Biochemist: The target is a DUF86 domain-containing protein from Cytophagales, with this sequence: MDELLKAKLNTIETCLSWIKEQHQSGEWHENALVRKELLLNLEKACQASIDCTSQVISLKNFTPPKLAKEGFDMLENLGVVDRELSNHLKKMLAIRGLVSHDEKVKPAMIESFIINEVGCLGEFCRAIKKV

The starting design is a 79-residue minibinder: MSLKDSLREFFRENIDKTREEQKENTEEFAEEHGFTEKQQELLFHLVQNEDMREIIADFLEDDEFFELVEEVIEDAGED

Backbone model:
């Protein structure tokens, strides 16, 4: 497996593992610092998936598109991810965009971000490993 | 009509318009709904930003997504 791609997958998996642990523990409900770290890890994993997508597209001798959404569309067209996963990844991007523009993110929104991202990025990593 | 439904209609009507039209329509929407300056700025960003408008266009019929949009915009008015 390409070394850059392997590094990005490791970043995603490390972030997801930490996010799952914090979500299950419930500590983030009482600790604003943990909530802030959750948001940083969610963003880091999301960006790493975009970077993975660009690398896969480049390895297949195509030009990675400018927009992250178009990158996931291209993975779907290439058969790397199915339509359901592609749509889920695009919803993750939408939530990321909404959250990143909110100066004060409420716990319910953070939990929505966790649930959507953990689900789709777990499947994304499995799909990329089969490439 | 709920704010969620009004927002969906706003996006449906405005994502393909020029930046100037989007700005004018955002100002009108904000005045009609009593939006703060921050809420107006956020709404304008969502409709004119190349990344966000393309994503939102895919989810125009997704009620759960527009519940989140509504929540984020309402939160911006409280801060």
């Amino acid at each position: 497996m390409d070394e850059l791609l392997k590094a990005k997958l490791n970043t995603i998996e490390t972030c997801l593992s930490w996010i799952k642990e914090q979500h299950q523990s419930g500590e983030w409900h009482e600790n604003a610092l943990v909530r802030k770290e959750l948001l940083l890890n969610l963003e880091k994993a999301c960006q790493a998936s975009i970077d993975c997508t660009s690398q896969v597209i480049s390895l297949k001798n195509f030009t990675p598109p400018k927009l992250a959404k178009e990158g996931f569309d291209m993975l779907e067209n290439l058969g790397v991810v199915d339509r359901e996963l592609s749509n889920h990844l695009k919803k993750m991007l939408a939530i990321r965009g909404l959250v990143s523009h909110d100066e004060k993110v409420k716990p319910a929104m953070i939990e929505s971000f966790i649930i959507n991202e953990v689900g789709c990025l777990g499947e994304f990593c499995r799909a990329i490993k089969k490439v | 009509m709920s704010l969620k439904d009004s927002l969906r209609e706003f996006f449906r009507e405005n994502i393909d318009k020029t930046r100037e039209e989007q700005k004018e329509n955002t100002e009108e929407f904000a005045e009609e709904h009593g939006f703060t300056e921050k809420q107006q700025e956020l709404l304008f960003h969502l409709v004119q930003n190349e990344d966000m408008r393309e994503i939102i266009a895919d989810f125009l019929e997704d009620d759960e997504f527009f519940e989140l949009v509504e929540e984020v915009i309402e939160d911006a008015g409280e801060d």

Where do they meet?

Structural biologist: The binder's third, fourth and fifth helices cover a mostly helical site. The target's Leu93, Ala94, Ile95, Leu98 and Met109 supply nonpolar surface, flanked by Lys69, Lys90, Lys91, His101 and Lys106. All structures and outcomes here are computed predictions, with nothing measured.

Biochemist: What does N49D+D58E do?

Structural biologist: Predicted affinity is higher, so this mutant becomes the parent that later swaps build on. In the binder's fourth helix, Glu58 keeps the salt bridges to target Lys69 and Lys90 and also rests against both, though it nears the target's like-charged Asp73. Binder loop position 49 has no consistent contact before or after. Glutamate's reach may help, but neither swap is isolated.

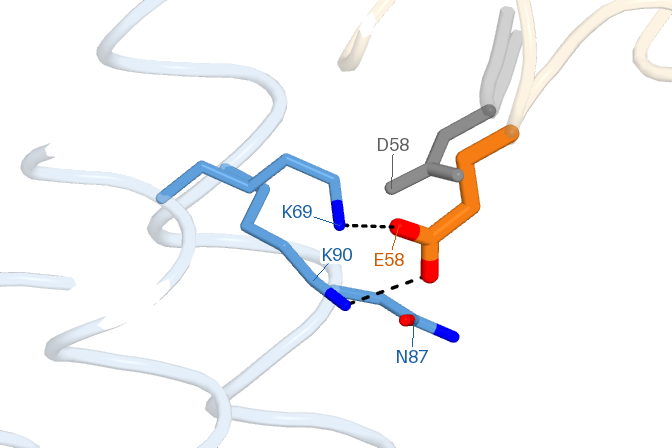
D58E beside target Lys69, Asn87 and Lys90, with the old side chain gray, the new one orange and target residues blue. In every panel, a dashed line is a polar contact in that particular model; some don't hold up in repeat predictions, and the text doesn't count them.

Biochemist: And E54S+E58R+L68F?

Structural biologist: It falls far behind in the prediction, and the binder cannot be placed reliably. In the parent, Glu54 touches target Lys69, and Leu68, in the fifth helix, touches target Ile95. Arginine at 58 would face lysines with their own charge, a plausible problem, though any of these swaps could contribute.

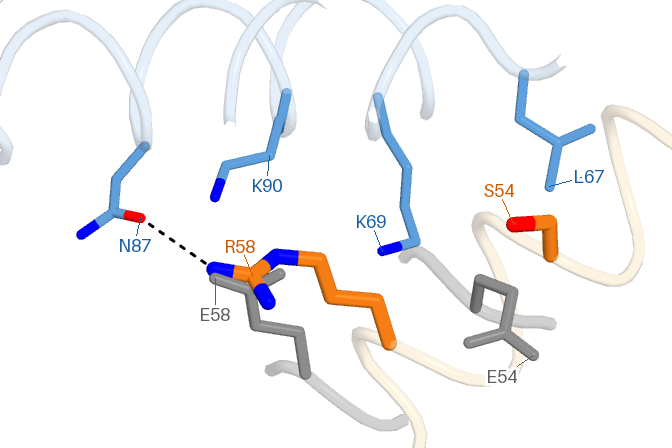
E58R and E54S with target Leu67, Lys69, Asn87 and Lys90.

Biochemist: What about D51E?

Structural biologist: It outperforms the parent in silico and is kept. Asp51, in the binder's fourth helix, only grazes target Leu67 and Ala68. Glutamate lies against those and Lys69, and hydrogen-bonds to the backbone of Ala68 and Lys69. The extra methylene probably brings the carboxylate within reach of the backbone amides.

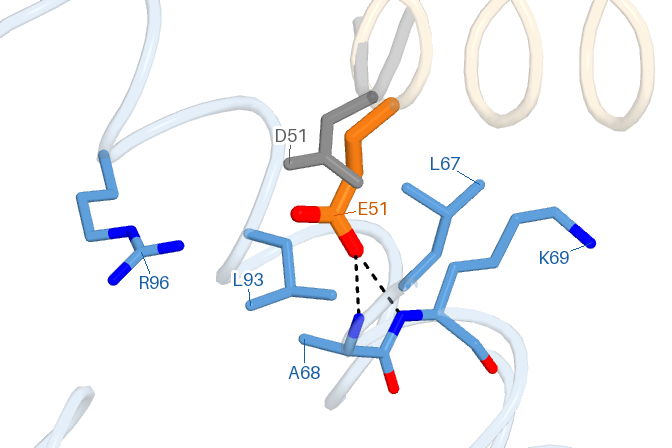
D51E with target Leu67, Ala68, Lys69, Leu93 and Arg96.

Biochemist: How does D75N fare?

Structural biologist: Predicted affinity is about the same, so the parent stays. Asp75, in the binder's fifth helix, forms a salt bridge with target Lys106 but sits near target Asp102. Asparagine gives up both attraction and repulsion, hydrogen-bonds to the Lys106 backbone and touches target Met109. These effects may cancel.

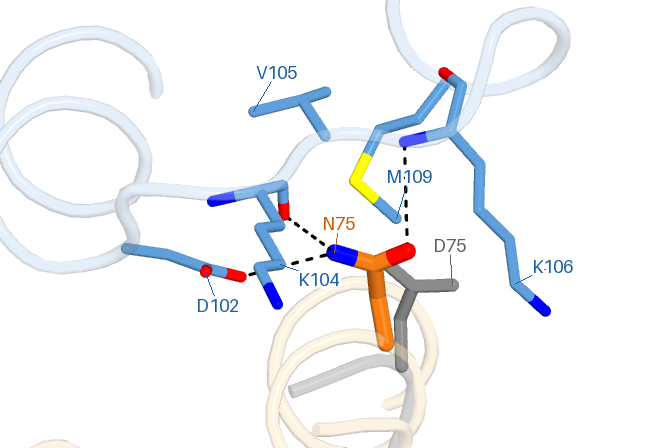
D75N with target Asp102, Lys104, Val105, Lys106 and Met109.

Biochemist: And E51I+E58Y?

Structural biologist: This mutant underperforms heavily in silico, with no trustworthy model of the complex. Isoleucine cannot make binder Glu51's hydrogen bonds, and tyrosine cannot make Glu58's salt bridges. Either loss might explain it.

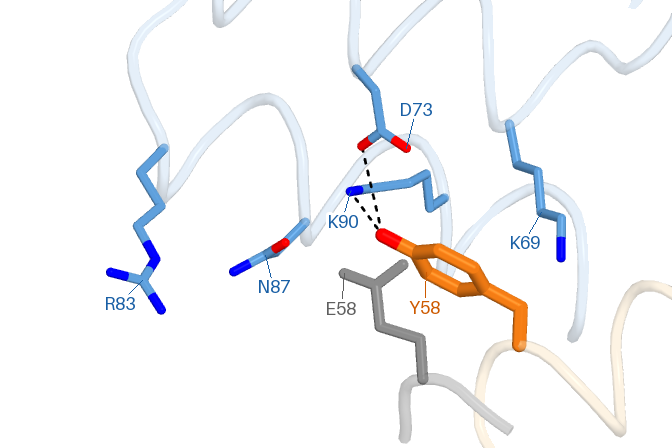
E58Y with target Lys69, Asp73, Arg83, Asn87 and Lys90.

Biochemist: What happens with E51Y+D75N+E78L?

Structural biologist: Predicted affinity is far lower. The binder's Tyr51 loses the backbone hydrogen bonds and merely brushes target Leu93 and Arg96. Asn75 still touches target Lys106, while Leu78, in the binder's tail, forfeits glutamate's salt bridge to it. Since D75N alone is neutral, suspicion falls on the other swaps.

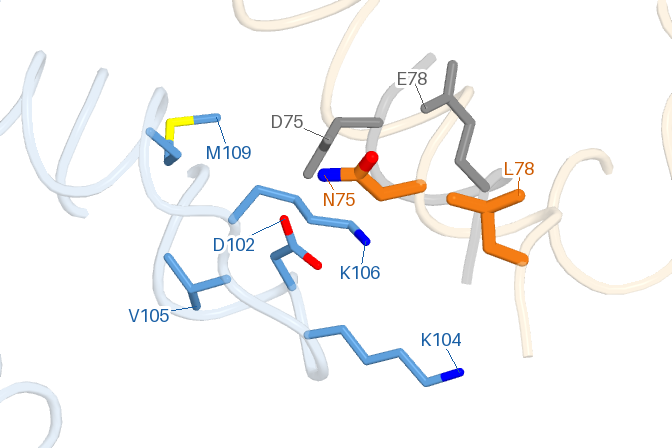
D75N and E78L with target Asp102, Lys104, Val105, Lys106 and Met109.

Biochemist: And E51F by itself?

Structural biologist: It comes out far behind in the prediction. The ring meets target Leu93, abandoning glutamate's contacts with Leu67, Ala68 and Lys69. Here the loss traces to binder position 51, and suggests that nonpolar contact cannot replace those backbone hydrogen bonds.

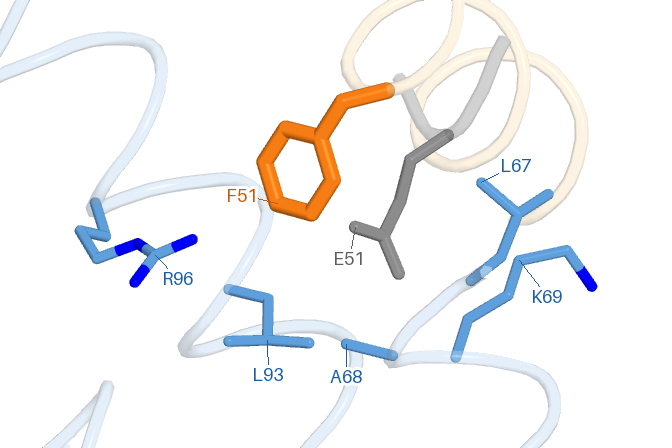
E51F with target Leu67, Ala68, Lys69, Leu93 and Arg96.

Biochemist: What does I55V+E78V give?

Structural biologist: It runs about level with the parent in silico and is not kept. In the binder's fourth helix, the shorter Val55 retains target Lys69 but no longer reaches Leu93 or Ala94. Val78 touches target Lys106 without the salt bridge. Those lost contacts appear dispensable here.

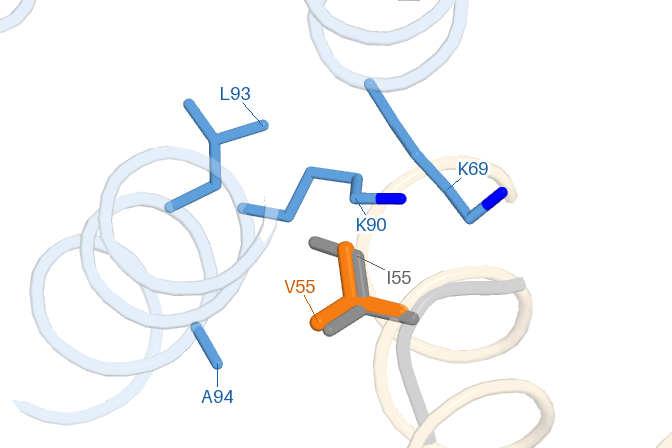
I55V with target Lys69, Lys90, Leu93 and Ala94.

Biochemist: And D75W?

Structural biologist: Predicted affinity is essentially unchanged, and the parent stands. Tryptophan leans on target Lys106, with neither aspartate's salt bridge nor its closeness to target Asp102. This binder position seems tolerant of both size and charge.

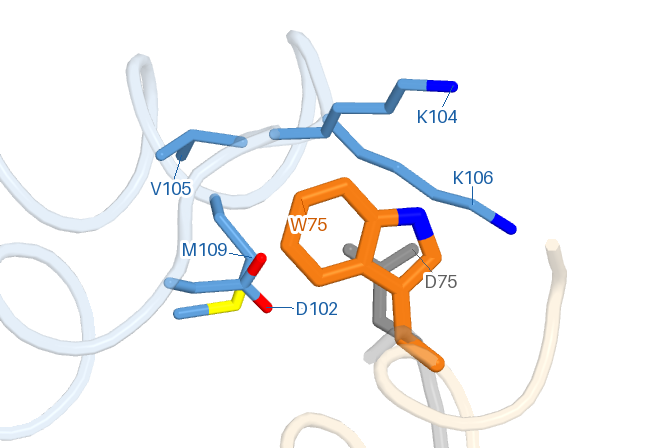
D75W with target Asp102, Lys104, Val105, Lys106 and Met109.

Biochemist: How about F65H?

Structural biologist: The mutant underperforms by a wide margin in silico. Phe65, in the binder's fifth helix, contacts target Lys91 and Ala94, whereas histidine keeps only Lys91. A polar ring may suit this nonpolar spot poorly, or disturb the binder's own packing.

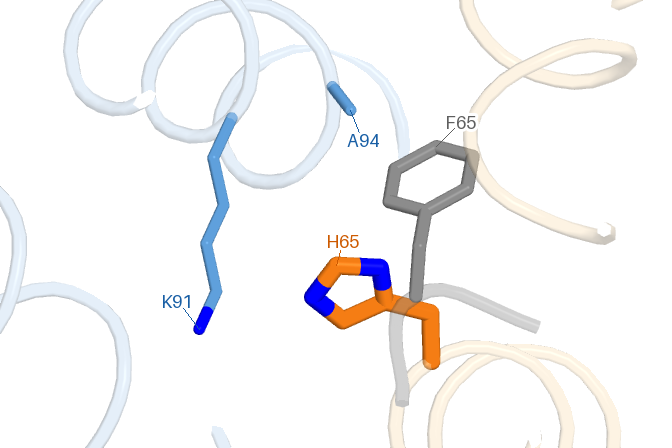
F65H with target Lys91 and Ala94.

Biochemist: And E50D+E51A+M52F?

Structural biologist: Predicted affinity is much lower. In the binder's fourth helix, Asp50 loses glutamate's salt bridge to target Lys66 and its contact with Leu67, and Ala51 has no lasting contact. Position 52 shifts from target Ala94 and Gly97 to Gly97 and Leu98. Losing Glu51 may be enough, but the swaps cannot be separated.

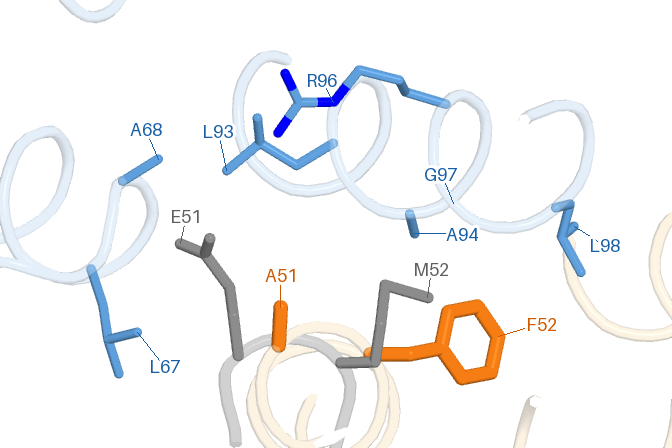
M52F and E51A with target Leu67, Ala68, Leu93, Ala94, Arg96, Gly97 and Leu98.

Biochemist: What about E54Q+F65L+D75N?

Structural biologist: It comes out ahead in the prediction and becomes the parent. The binder's Gln54 touches target Lys69 as glutamate did. Leu65 only skims target Ala94 and Leu98, yet stays nonpolar, unlike histidine. Asn75 now hydrogen-bonds to target Asp102 and Lys106, and binder Val69 and Met52 gain contact with target Leu98. D75N is neutral alone in the earlier parent, so no single swap can take the credit.

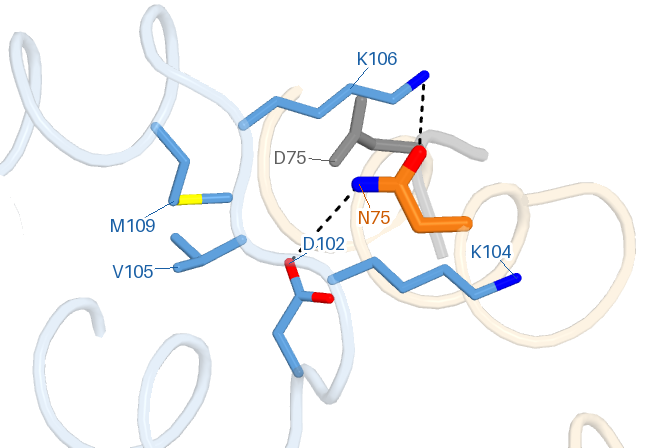
D75N with target Asp102, Lys104, Val105, Lys106 and Met109.

Biochemist: And M52L?

Structural biologist: Predicted affinity is higher, and the swap carries forward. Methionine touches target Ala94 and Leu98, leucine only Ala94, so its own contacts don't explain the gain. However, binder Leu46 now meets target His101, and binder Asp49 hydrogen-bonds to it. The shorter, branched side chain may let these neighbours settle closer.

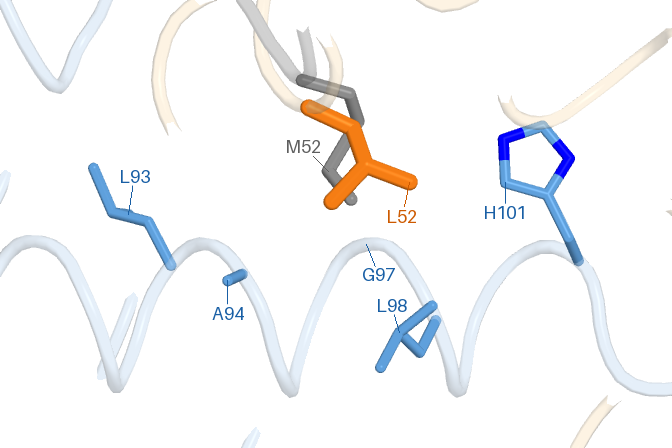
M52L with target Leu93, Ala94, Gly97, Leu98 and His101.

Biochemist: What does E58D+F59N+L68Q do?

Structural biologist: It falls far behind the parent in the prediction. The binder's Asp58 pairs with target Lys69 but loses Lys90. In the following loop, Asn59 gives up phenylalanine's contacts with target Asn87, Lys90 and Lys91. Gln68 keeps target Ile95 but loses Met109 and Ser112. The interface thins at every swap, so the blame may be shared.

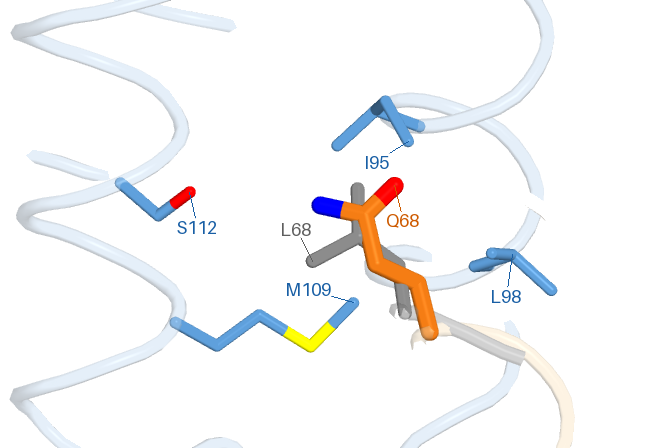
L68Q with target Ile95, Leu98, Met109 and Ser112.

Biochemist: And V72N?

Structural biologist: This one underperforms in silico. Val72, in the binder's fifth helix, contacts target Asp102 and Met109. Asparagine sits against Leu98 and Met109, where its amide probably finds little to bond with. Binder Leu46 and Asp49 also lose their hold on target His101.

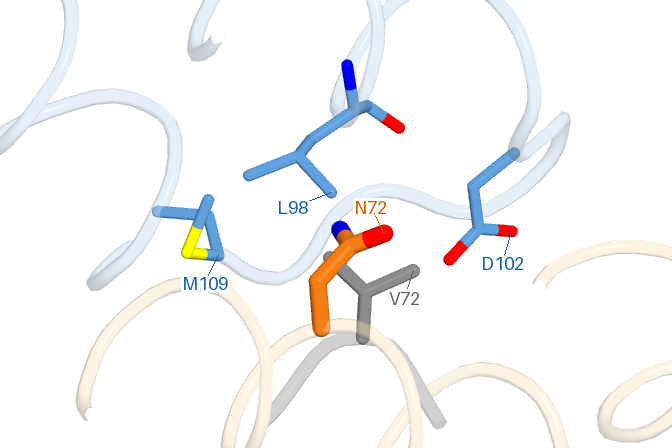
V72N with target Leu98, Asp102 and Met109.

Biochemist: How does F59Y compare?

Structural biologist: It is roughly even in the prediction, so phenylalanine stays. Tyrosine still lies against target Asn87 and Lys90 and adds a hydrogen bond to Asn87, but loses Lys91. Either aromatic ring seems to serve.

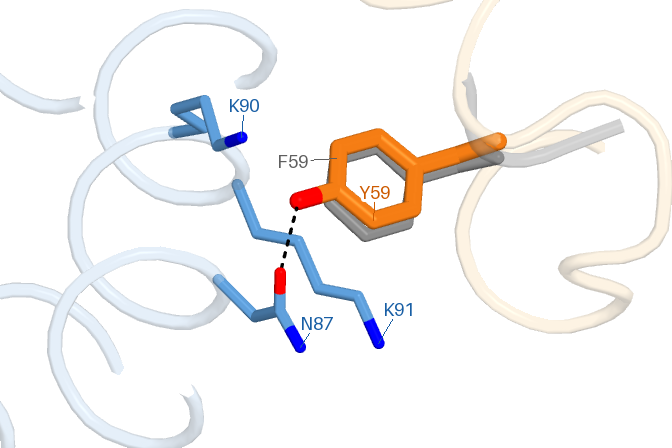
F59Y with target Asn87, Lys90 and Lys91.

Biochemist: And L46D+L68S?

Structural biologist: Predicted affinity is lower. Leu46, in the binder's third helix, covers target Leu98 and His101, which aspartate hardly reaches. Ser68 has only slight contact with target Ile95, Leu98 and Met109, where leucine rested against Ile95, Met109 and Ser112. Binder Asp49's hydrogen bond disappears too. Small polar side chains probably cover this surface poorly, though their shares are unknown.

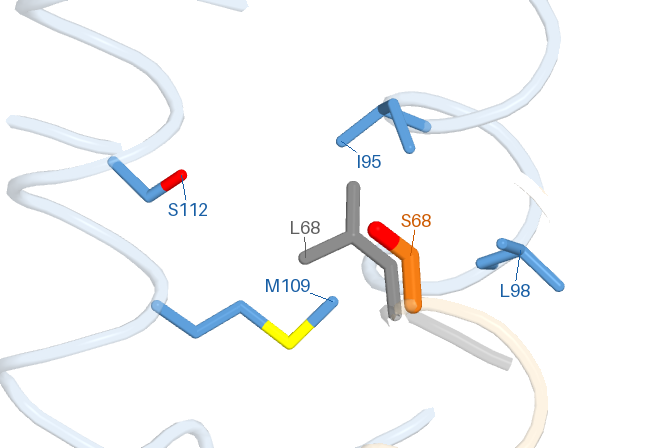
L68S with target Ile95, Leu98, Met109 and Ser112.

Biochemist: Which design is best overall?

Structural biologist: The one carrying N49D+D51E+M52L+E54Q+D58E+F65L+D75N. Its predicted affinity is far higher than the starting design's, and its interface is modelled with confidence. Its sequence is: MSLKDSLREFFRENIDKTREEQKENTEEFAEEHGFTEKQQELLFHLVQDEELRQIIAEFLEDDELFELVEEVIENAGED

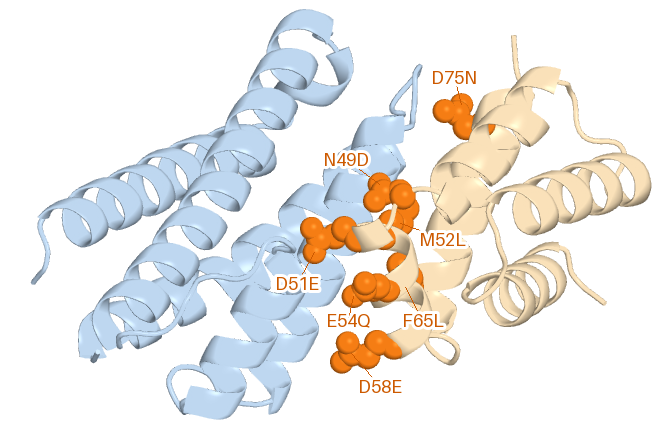
The final complex, with the target pale blue, the binder pale orange and side chains that differ from the start as orange spheres.

Biochemist: So what does this target want from a binder?

Structural biologist: The predictions favor a nonpolar centre with well-placed acids around it. The clearest preference is glutamate at binder position 51, reaching the backbone of target Ala68 and Lys69. They also favor leucine at 52, against target Ala94, and, on evidence from combined swaps, glutamate at 58, between target Lys69 and Lys90.

Binder positions 46, 68 and 72 do best with aliphatic side chains over the target's Ile95, Leu98 and Met109. Position 65 suits leucine or phenylalanine, and 59 an aromatic ring beside target Asn87 and Lys90. Binder Asp49 adds a hydrogen bond to target His101, while 75 and 78, near target Lys106, look forgiving.

The predictions argue against replacing binder Glu51 with a nonpolar or aromatic residue, and against histidine at 65 or asparagine at 72. Less certainly, they disfavor removing the negative charge at 58 or putting polar residues at 46 and 68.